# Mutating a nanobody against ribonuclease P protein

The target was the ribonuclease P protein component from Acetobacteraceae: MKKRPQFLHVARQGQKIVASSMIVQILPDSSQQETRVGFTVTKKVGNSVVRNRTKRRLREAFRLLAKEQEIPCADIVLVGRNSTRSRKFSRLKDDLSKALQKGHIK

The starting nanobody, numbered sequentially along its chain, was: QVQLVETGGGLVQAGGSLRLSCATSGFFFYLAALGWYRQAPGKERELVASITHDGSTNYADSVKGRFTISRDNAKNTISLEMNSLKPDDTAVYYCNIIGGYNREGENWGQGTQVTVSS

Folding the sequences together gives this model.
Amino acid sequence: MKKRPQFLHVARQGQKIVASSMIVQILPDSSQQETRVGFTVTKKVGNSVVRNRTKRRLREAFRLLAKEQEIPCADIVLVGRNSTRSRKFSRLKDDLSKALQKGHIK
Amino acid sequence: QVQLVETGGGLVQAGGSLRLSCATSGFFFYLAALGWYRQAPGKERELVASITHDGSTNYADSVKGRFTISRDNAKNTISLEMNSLKPDDTAVYYCNIIGGYNREGENWGQGTQVTVSS
Repeated sequence: MKKRPQFLHVARQGQKIVASSMIVQILPDSSQQETRVGFTVTKKVGNSVVRNRTKRRLREAFRLLAKEQEIPCADIVLVGRNSTRSRKFSRLKDDLSKALQKGHIK
Repeated sequence: QVQLVETGGGLVQAGGSLRLSCATSGFFFYLAALGWYRQAPGKERELVASITHDGSTNYADSVKGRFTISRDNAKNTISLEMNSLKPDDTAVYYCNIIGGYNREGENWGQGTQVTVSS
């Protein structure tokens, strides 16, 4: 997921789950048979170095979770917050897992 | 670590009915598109019915009007109701997710045998 309009589409049309250290936006994509994942952080998280590190930590947490459980077809956006940058890495993965489980409530 | 367990197969006379069930684990079920496949001896596995996360269905022409796929998000299962069975429906039936993030080492269950005698 590489373009701002695609991020805005998921933000507008998807389910938004606020977890302790991140926001997870999920839009199931029954028409494309692929999973797309994007990572973004707000400017409040810090300068570009801090934001890029925060993105990398979210990217790695997603990768490790996906090794444990298959992620079905959906557009997913992980949004880094100020709390994301200081969260212990093992807890980032757990927060993501819990957020994805909560999505089934709908 | 997708796991899939198919049940409900058996021997049935032509014109009869069977209901297959698929118990699943190892993925976020509510997001998934899932399908039933079948494989007759000497043939390639083919998709016969699919169901999206929101319940929309699609069927192969050969089973349309006779088969019904359904899902139960509370139990993480899908089912296939098969009516008006024909000898040509004889095959091993498998369920699986359709697509996903990491499909390396695609995983299938053992399947359930459906045999339709004339």

All structures and effects described here were predicted by a model, and none was measured.

## Design 1: G99L and Y101L

In the binder's CDR3, Gly99 grazed target Gln33 and Cys73. Tyr101 lay against target Thr35, Phe62, Ala66 and Ile71, with backbone hydrogen bonds to Thr35, Glu70 and Ile71. The variant's predicted affinity decreased sharply. It had no reliable pose, and the two mutations could not be judged separately.

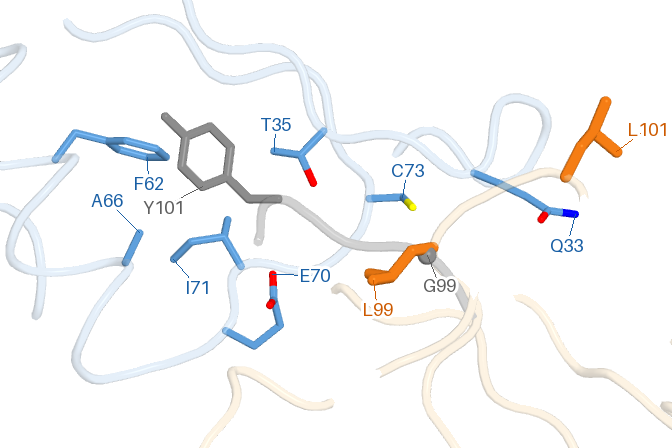
G99L and Y101L overlaid on the parent's pose near target Gln33, Thr35, Phe62 and Ile71, with old side chains gray, new ones orange and target residues blue. Only one of the repeated predictions is pictured each time, with dashes for its possible hydrogen bonds; a bond that most other predictions lack is treated as absent in the text.

## Design 2: Y101L

The same Tyr101 was replaced alone. Modelling suggested poorer binding. Leucine kept most contacts but lost target Ala66 and the hydrogen bond to Thr35, probably because it filled the site less fully than an aromatic ring. The milder decline implied that G99L had added to the previous loss.

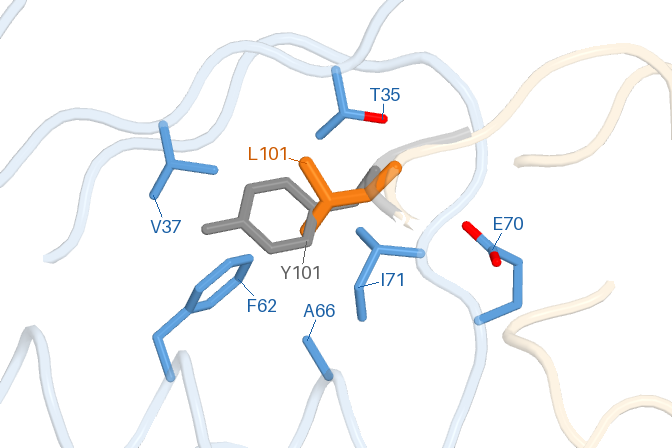
Y101L among target Thr35, Phe62, Ala66 and Ile71.

## Design 3: F28K and I98V

CDR1 Phe28 nestled among target Gln69, Ile71, Pro72, Leu100 and Gln101, while CDR3 Ile98 touched target Gln33. With both mutations in place, the binder was predicted to underperform the parent badly. No dependable pose emerged. Lysine's charge plausibly suited the largely nonpolar patch poorly, though the shorter valine may also have mattered.

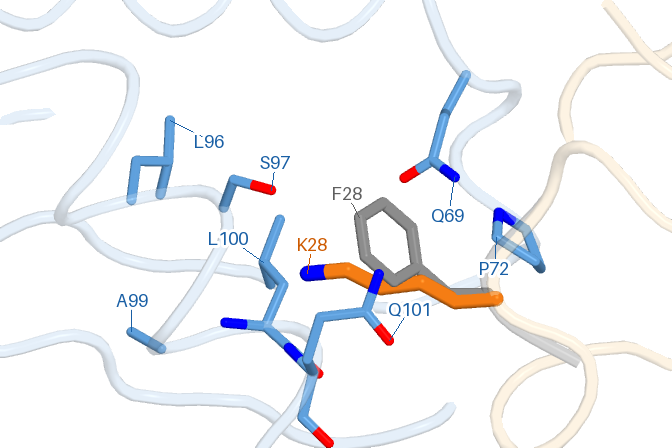
F28K overlaid on the parent's pose near target Gln69, Pro72 and Leu100.

## Design 4: G26P and F27M

In CDR1, Gly26 shared a backbone hydrogen bond with target Glu70, and Phe27 rested against that residue. With these mutations, the binder was expected to bind far worse. Its placement became uncertain. Proline restricts the backbone and lacks an amide hydrogen, which may have disturbed the loop, but loss of the Phe27 ring was another possible cause.

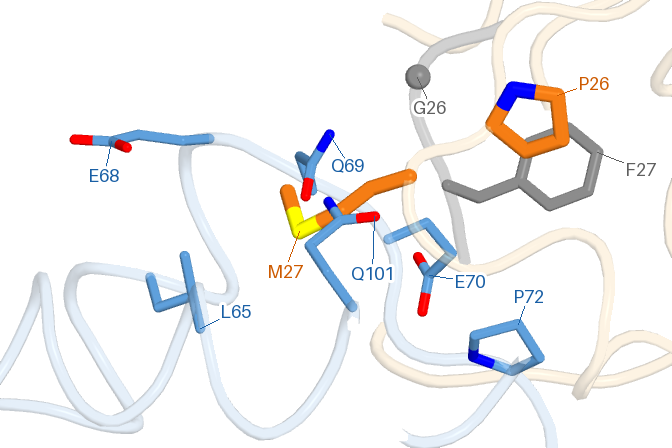
G26P and F27M overlaid on the parent's pose near target Glu68, Gln69 and Glu70.

## Design 5: F27D and G100L

Binder Phe27 leaned on target Glu70, and CDR3 Gly100 skimmed target Gln33, Thr35 and the stretch from Glu70 to Cys73. Predicted affinity fell steeply. The model found no convincing complex. Aspartate could have repelled Glu70, and leucine could have crowded the space beside the target.

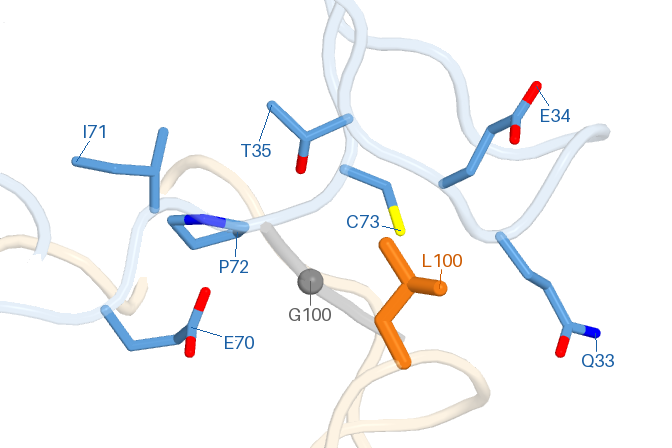
G100L overlaid on the parent's pose near target Gln33, Thr35 and Pro72.

## Design 6: G26N and G100F

Both binder glycines were replaced, one bonded to target Glu70 and the other lying near Thr35 and Pro72. The calculation suggested much poorer binding. Again the pose was unresolved. Glycine permits close approaches and unusual backbone angles, and either site may have depended on that freedom.

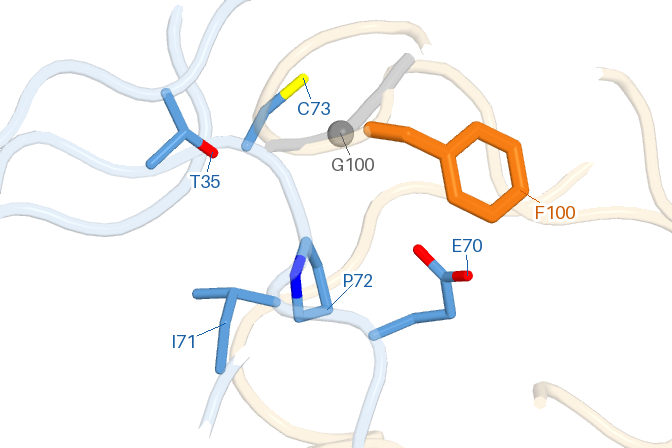
G100F beside target Thr35, Ile71 and Pro72.

## Design 7: H53R

CDR2 His53 sat against target Pro28 and Ser30. With arginine there, the binder was predicted to fall far short of the parent. No trustworthy pose remained to explain why, although a long, charged chain may have fitted less well than a compact ring.

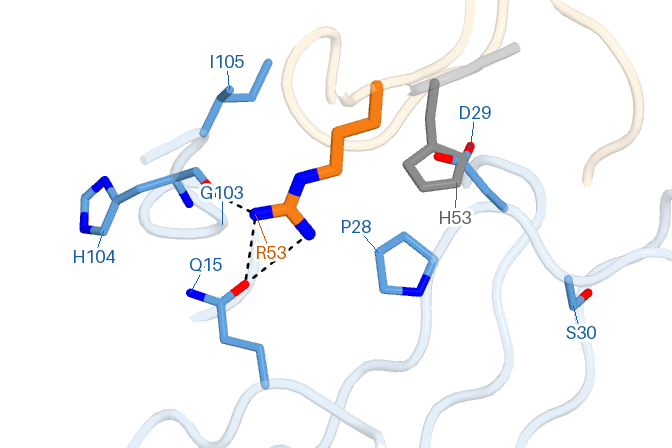
H53R near target Pro28, Asp29 and Ser30.

## Design 8: Y30V

CDR1 Tyr30 hydrogen-bonded to the backbone of target Leu100 and contacted Gly103 and His104. With Y30V, the binder was expected to bind better, and this design became the parent. Valine only brushed the target, but its neighbors shifted. Binder Phe28 gained target Leu65 and a backbone hydrogen bond with Glu70, while binder Leu31 traded target Pro28 for Leu100. Removing bulk apparently let CDR1 settle more favorably, even at the cost of a hydrogen bond.

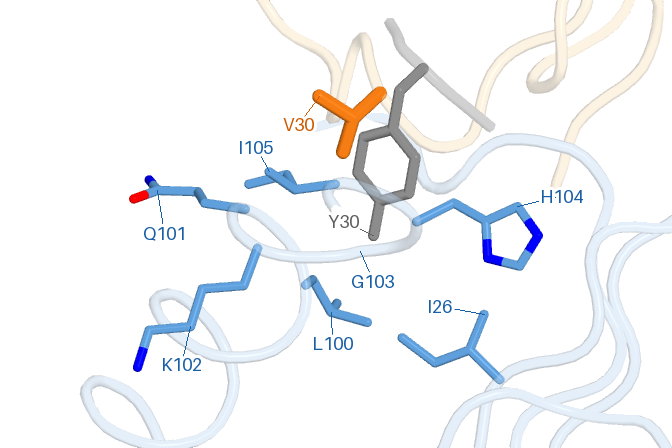
Y30V near target Leu100, Gly103 and His104.

## Design 9: F28W

Binder Phe28 now occupied a pocket lined by target Leu65, Gln69, Ile71, Pro72, Ser97, Leu100 and Gln101. The F28W variant's computed affinity decreased greatly. It could not be placed with confidence, perhaps because the double ring was too large for the pocket.

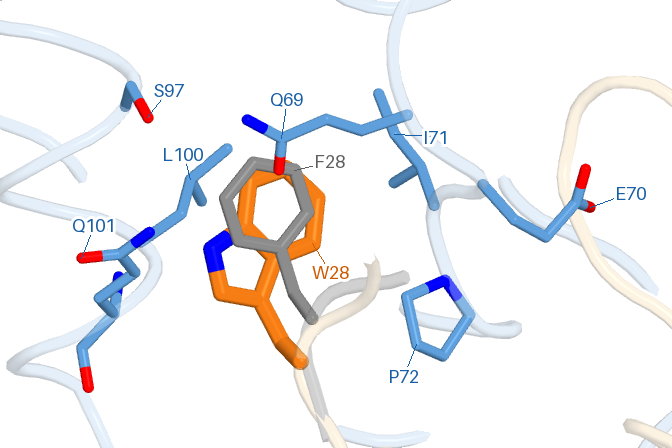
F28W near target Ile71, Pro72 and Leu100.

## Design 10: N102S

CDR3 Asn102 hydrogen-bonded to the backbone of target Ala66 and, through its own backbone, to Glu70. Modelling N102S suggested far weaker binding. Serine made neither bond. Despite some new packing nearby, binder Tyr101 lost its hold on target Thr35 and Phe62, and binder Ile98 left Gln33. The longer amide side chain had probably helped position CDR3.

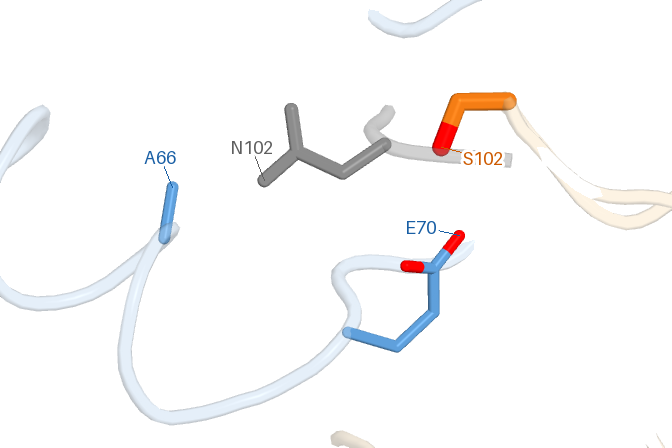
N102S beside target Ala66 and Glu70.

## Design 11: L31F

CDR1 Leu31 touched target Pro72, Leu100 and Gly103. With L31F in place, the binder was predicted to outperform the parent, which it replaced. The ring gave up Gly103, kept the other two and reached target Ile26, Pro28, Ile71 and Ala74. Binder Gly100 also gained backbone hydrogen bonds with target Gln33 and Thr35. Phenylalanine seemed to cover a broad hydrophobic surface that leucine had only partly used.

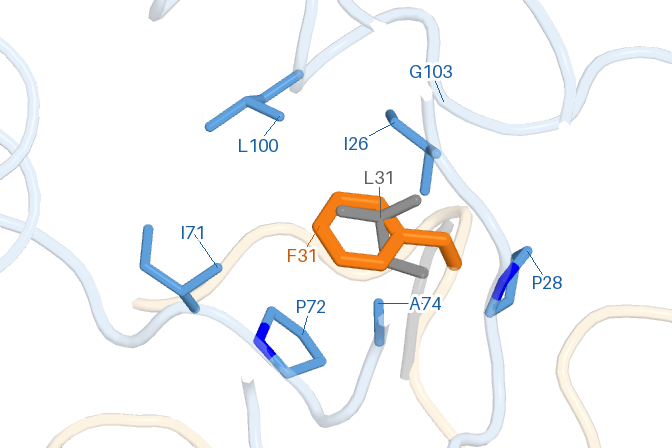
L31F among target Ile26, Pro28, Pro72, Ala74 and Leu100.

## Design 12: F28I

Binder Phe28 still filled the pocket between target Leu65, Pro72 and Leu100. With isoleucine there, binding was expected to be much worse. Contacts with target Gln69, Pro72 and Leu100 survived, as did the bond with Glu70, but those with Leu65, Ile71, Ser97 and Gln101 disappeared. Since tryptophan had also fared badly, the pocket appeared to select for size and shape as well as hydrophobicity.

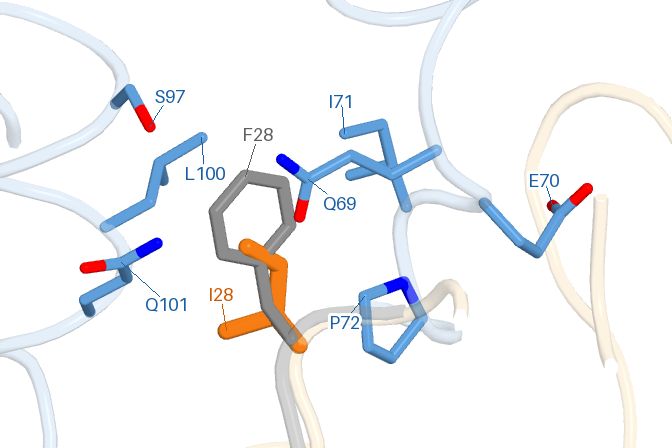
F28I near target Gln69, Ile71, Pro72 and Leu100.

## Design 13: I98H

Binder Ile98 rested on target Gln33. The I98H variant's predicted affinity dropped markedly. No credible pose was found. That modest contact hardly explained the loss, so isoleucine may also have supported the shape of CDR3.

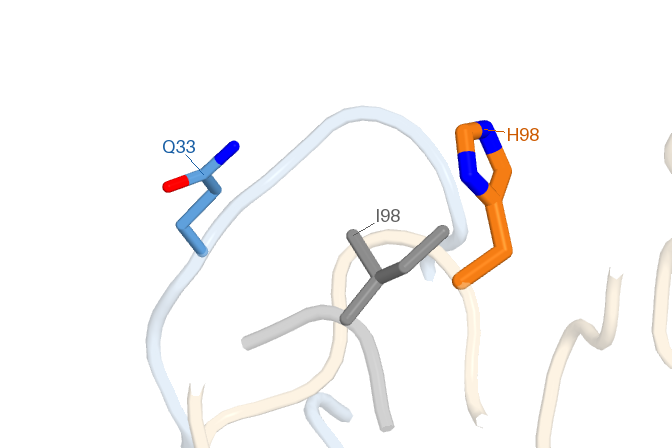
I98H beside target Gln33.

## Design 14: T52R and G100T

CDR2 Thr52 touched target Asp29, and binder Gly100 was bonded to the backbones of target Gln33 and Thr35. The model suggested much poorer binding. Arg52 found no stable partner and Thr100 lost both bonds, although binder Arg103 gained a salt bridge with target Glu34. As with leucine and phenylalanine, a side chain at position 100 may have obstructed close approach, but each had come with a second mutation.

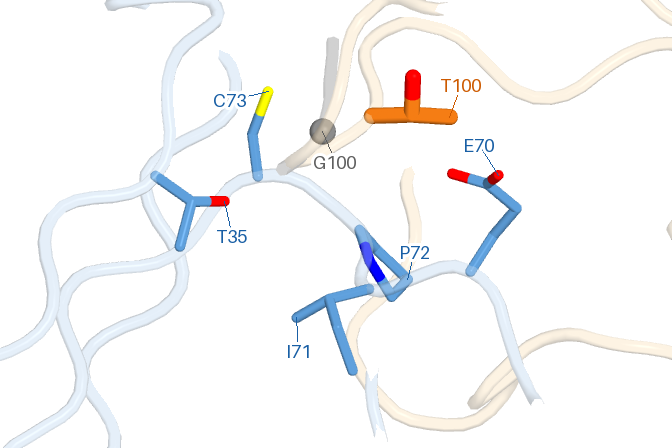
G100T near target Thr35, Ile71 and Pro72.

## Design 15: F31P and R103K

Binder Phe31 spanned the hydrophobic surface from target Ile26 to Leu100, and CDR3 Arg103 lay against target Glu70. With both replaced, the binder was predicted to trail the parent by a wide margin. Proline retained only Ile26 and Pro72, lysine made no lasting contact, and binder His53 lost its hydrogen bond to target Asp29. Reduced hydrophobic coverage was a likely cause, though not an isolated one.

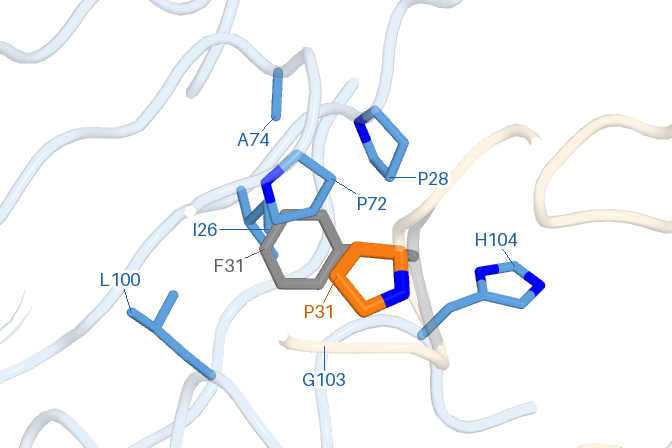
F31P near target Ile26, Pro72 and Leu100.

## Design 16: A33Y and E106G

CDR1 Ala33 only grazed target Asp29 and Cys73, while CDR3 Glu106 had no consistent target contact. With these mutations, the binder was expected to bind better, and both were kept. Tyr33 reached target Ser30, Gln33 and Cys73, while binder Thr52 and His53 let go of Asp29. Gly106 made no steady contact. The ring's added packing offered the simplest explanation, but glycine could have helped by altering the loop.

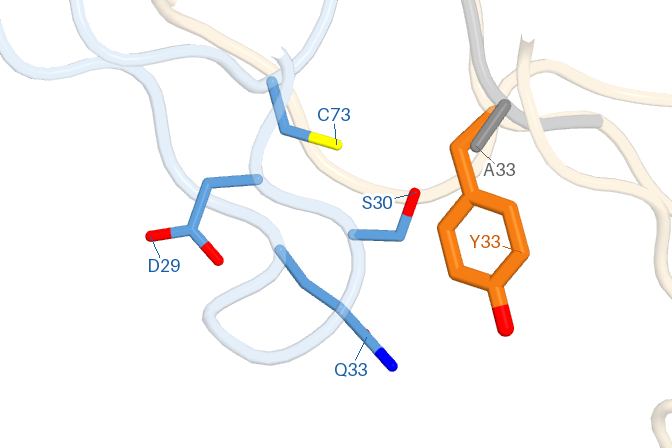
A33Y near target Asp29, Ser30, Gln33 and Cys73.

## What the target favored

Design 16 was the best overall. It carried Y30V, L31F, A33Y and E106G, and was predicted to bind far better than the starting nanobody, with a confidently modelled interface.

Its sequence was: QVQLVETGGGLVQAGGSLRLSCATSGFFFVFAYLGWYRQAPGKERELVASITHDGSTNYADSVKGRFTISRDNAKNTISLEMNSLKPDDTAVYYCNIIGGYNREGGNWGQGTQVTVSS

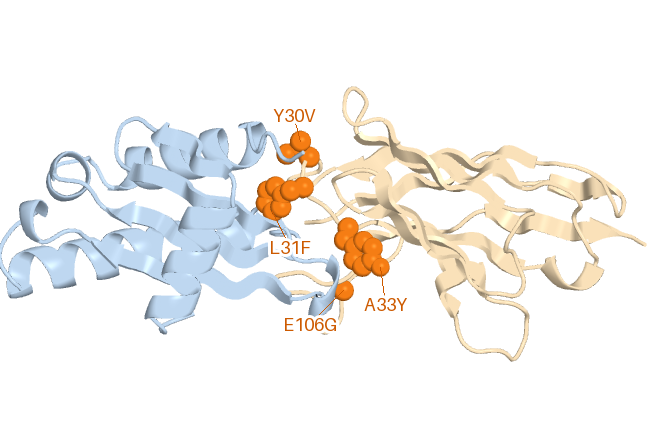
The final complex, with the target pale blue, the binder pale orange and side chains that differ from the start as orange spheres.

The predictions favored aromatic rings fitted to the surfaces around target Ile71 and Pro72: phenylalanine at binder positions 28 and 31, and tyrosine at 101. Tyrosine at 33 added packing, though it was tested only with E106G. Position 30 favored a small valine over tyrosine, apparently to its neighbors' benefit.

Backbone hydrogen bonds complemented the rings, linking binder Gly26, Phe28, Tyr101 and Asn102 to target Glu70, Gly100 to Gln33, and Tyr101 to Thr35 and Ile71. The predictions favored keeping His53, Ile98 and Asn102, and avoiding either tryptophan or isoleucine at 28. On the weaker evidence of paired mutations, they also argued against replacing Phe27 or the glycines at 26, 99 and 100, and against putting a charge in the Phe28 pocket.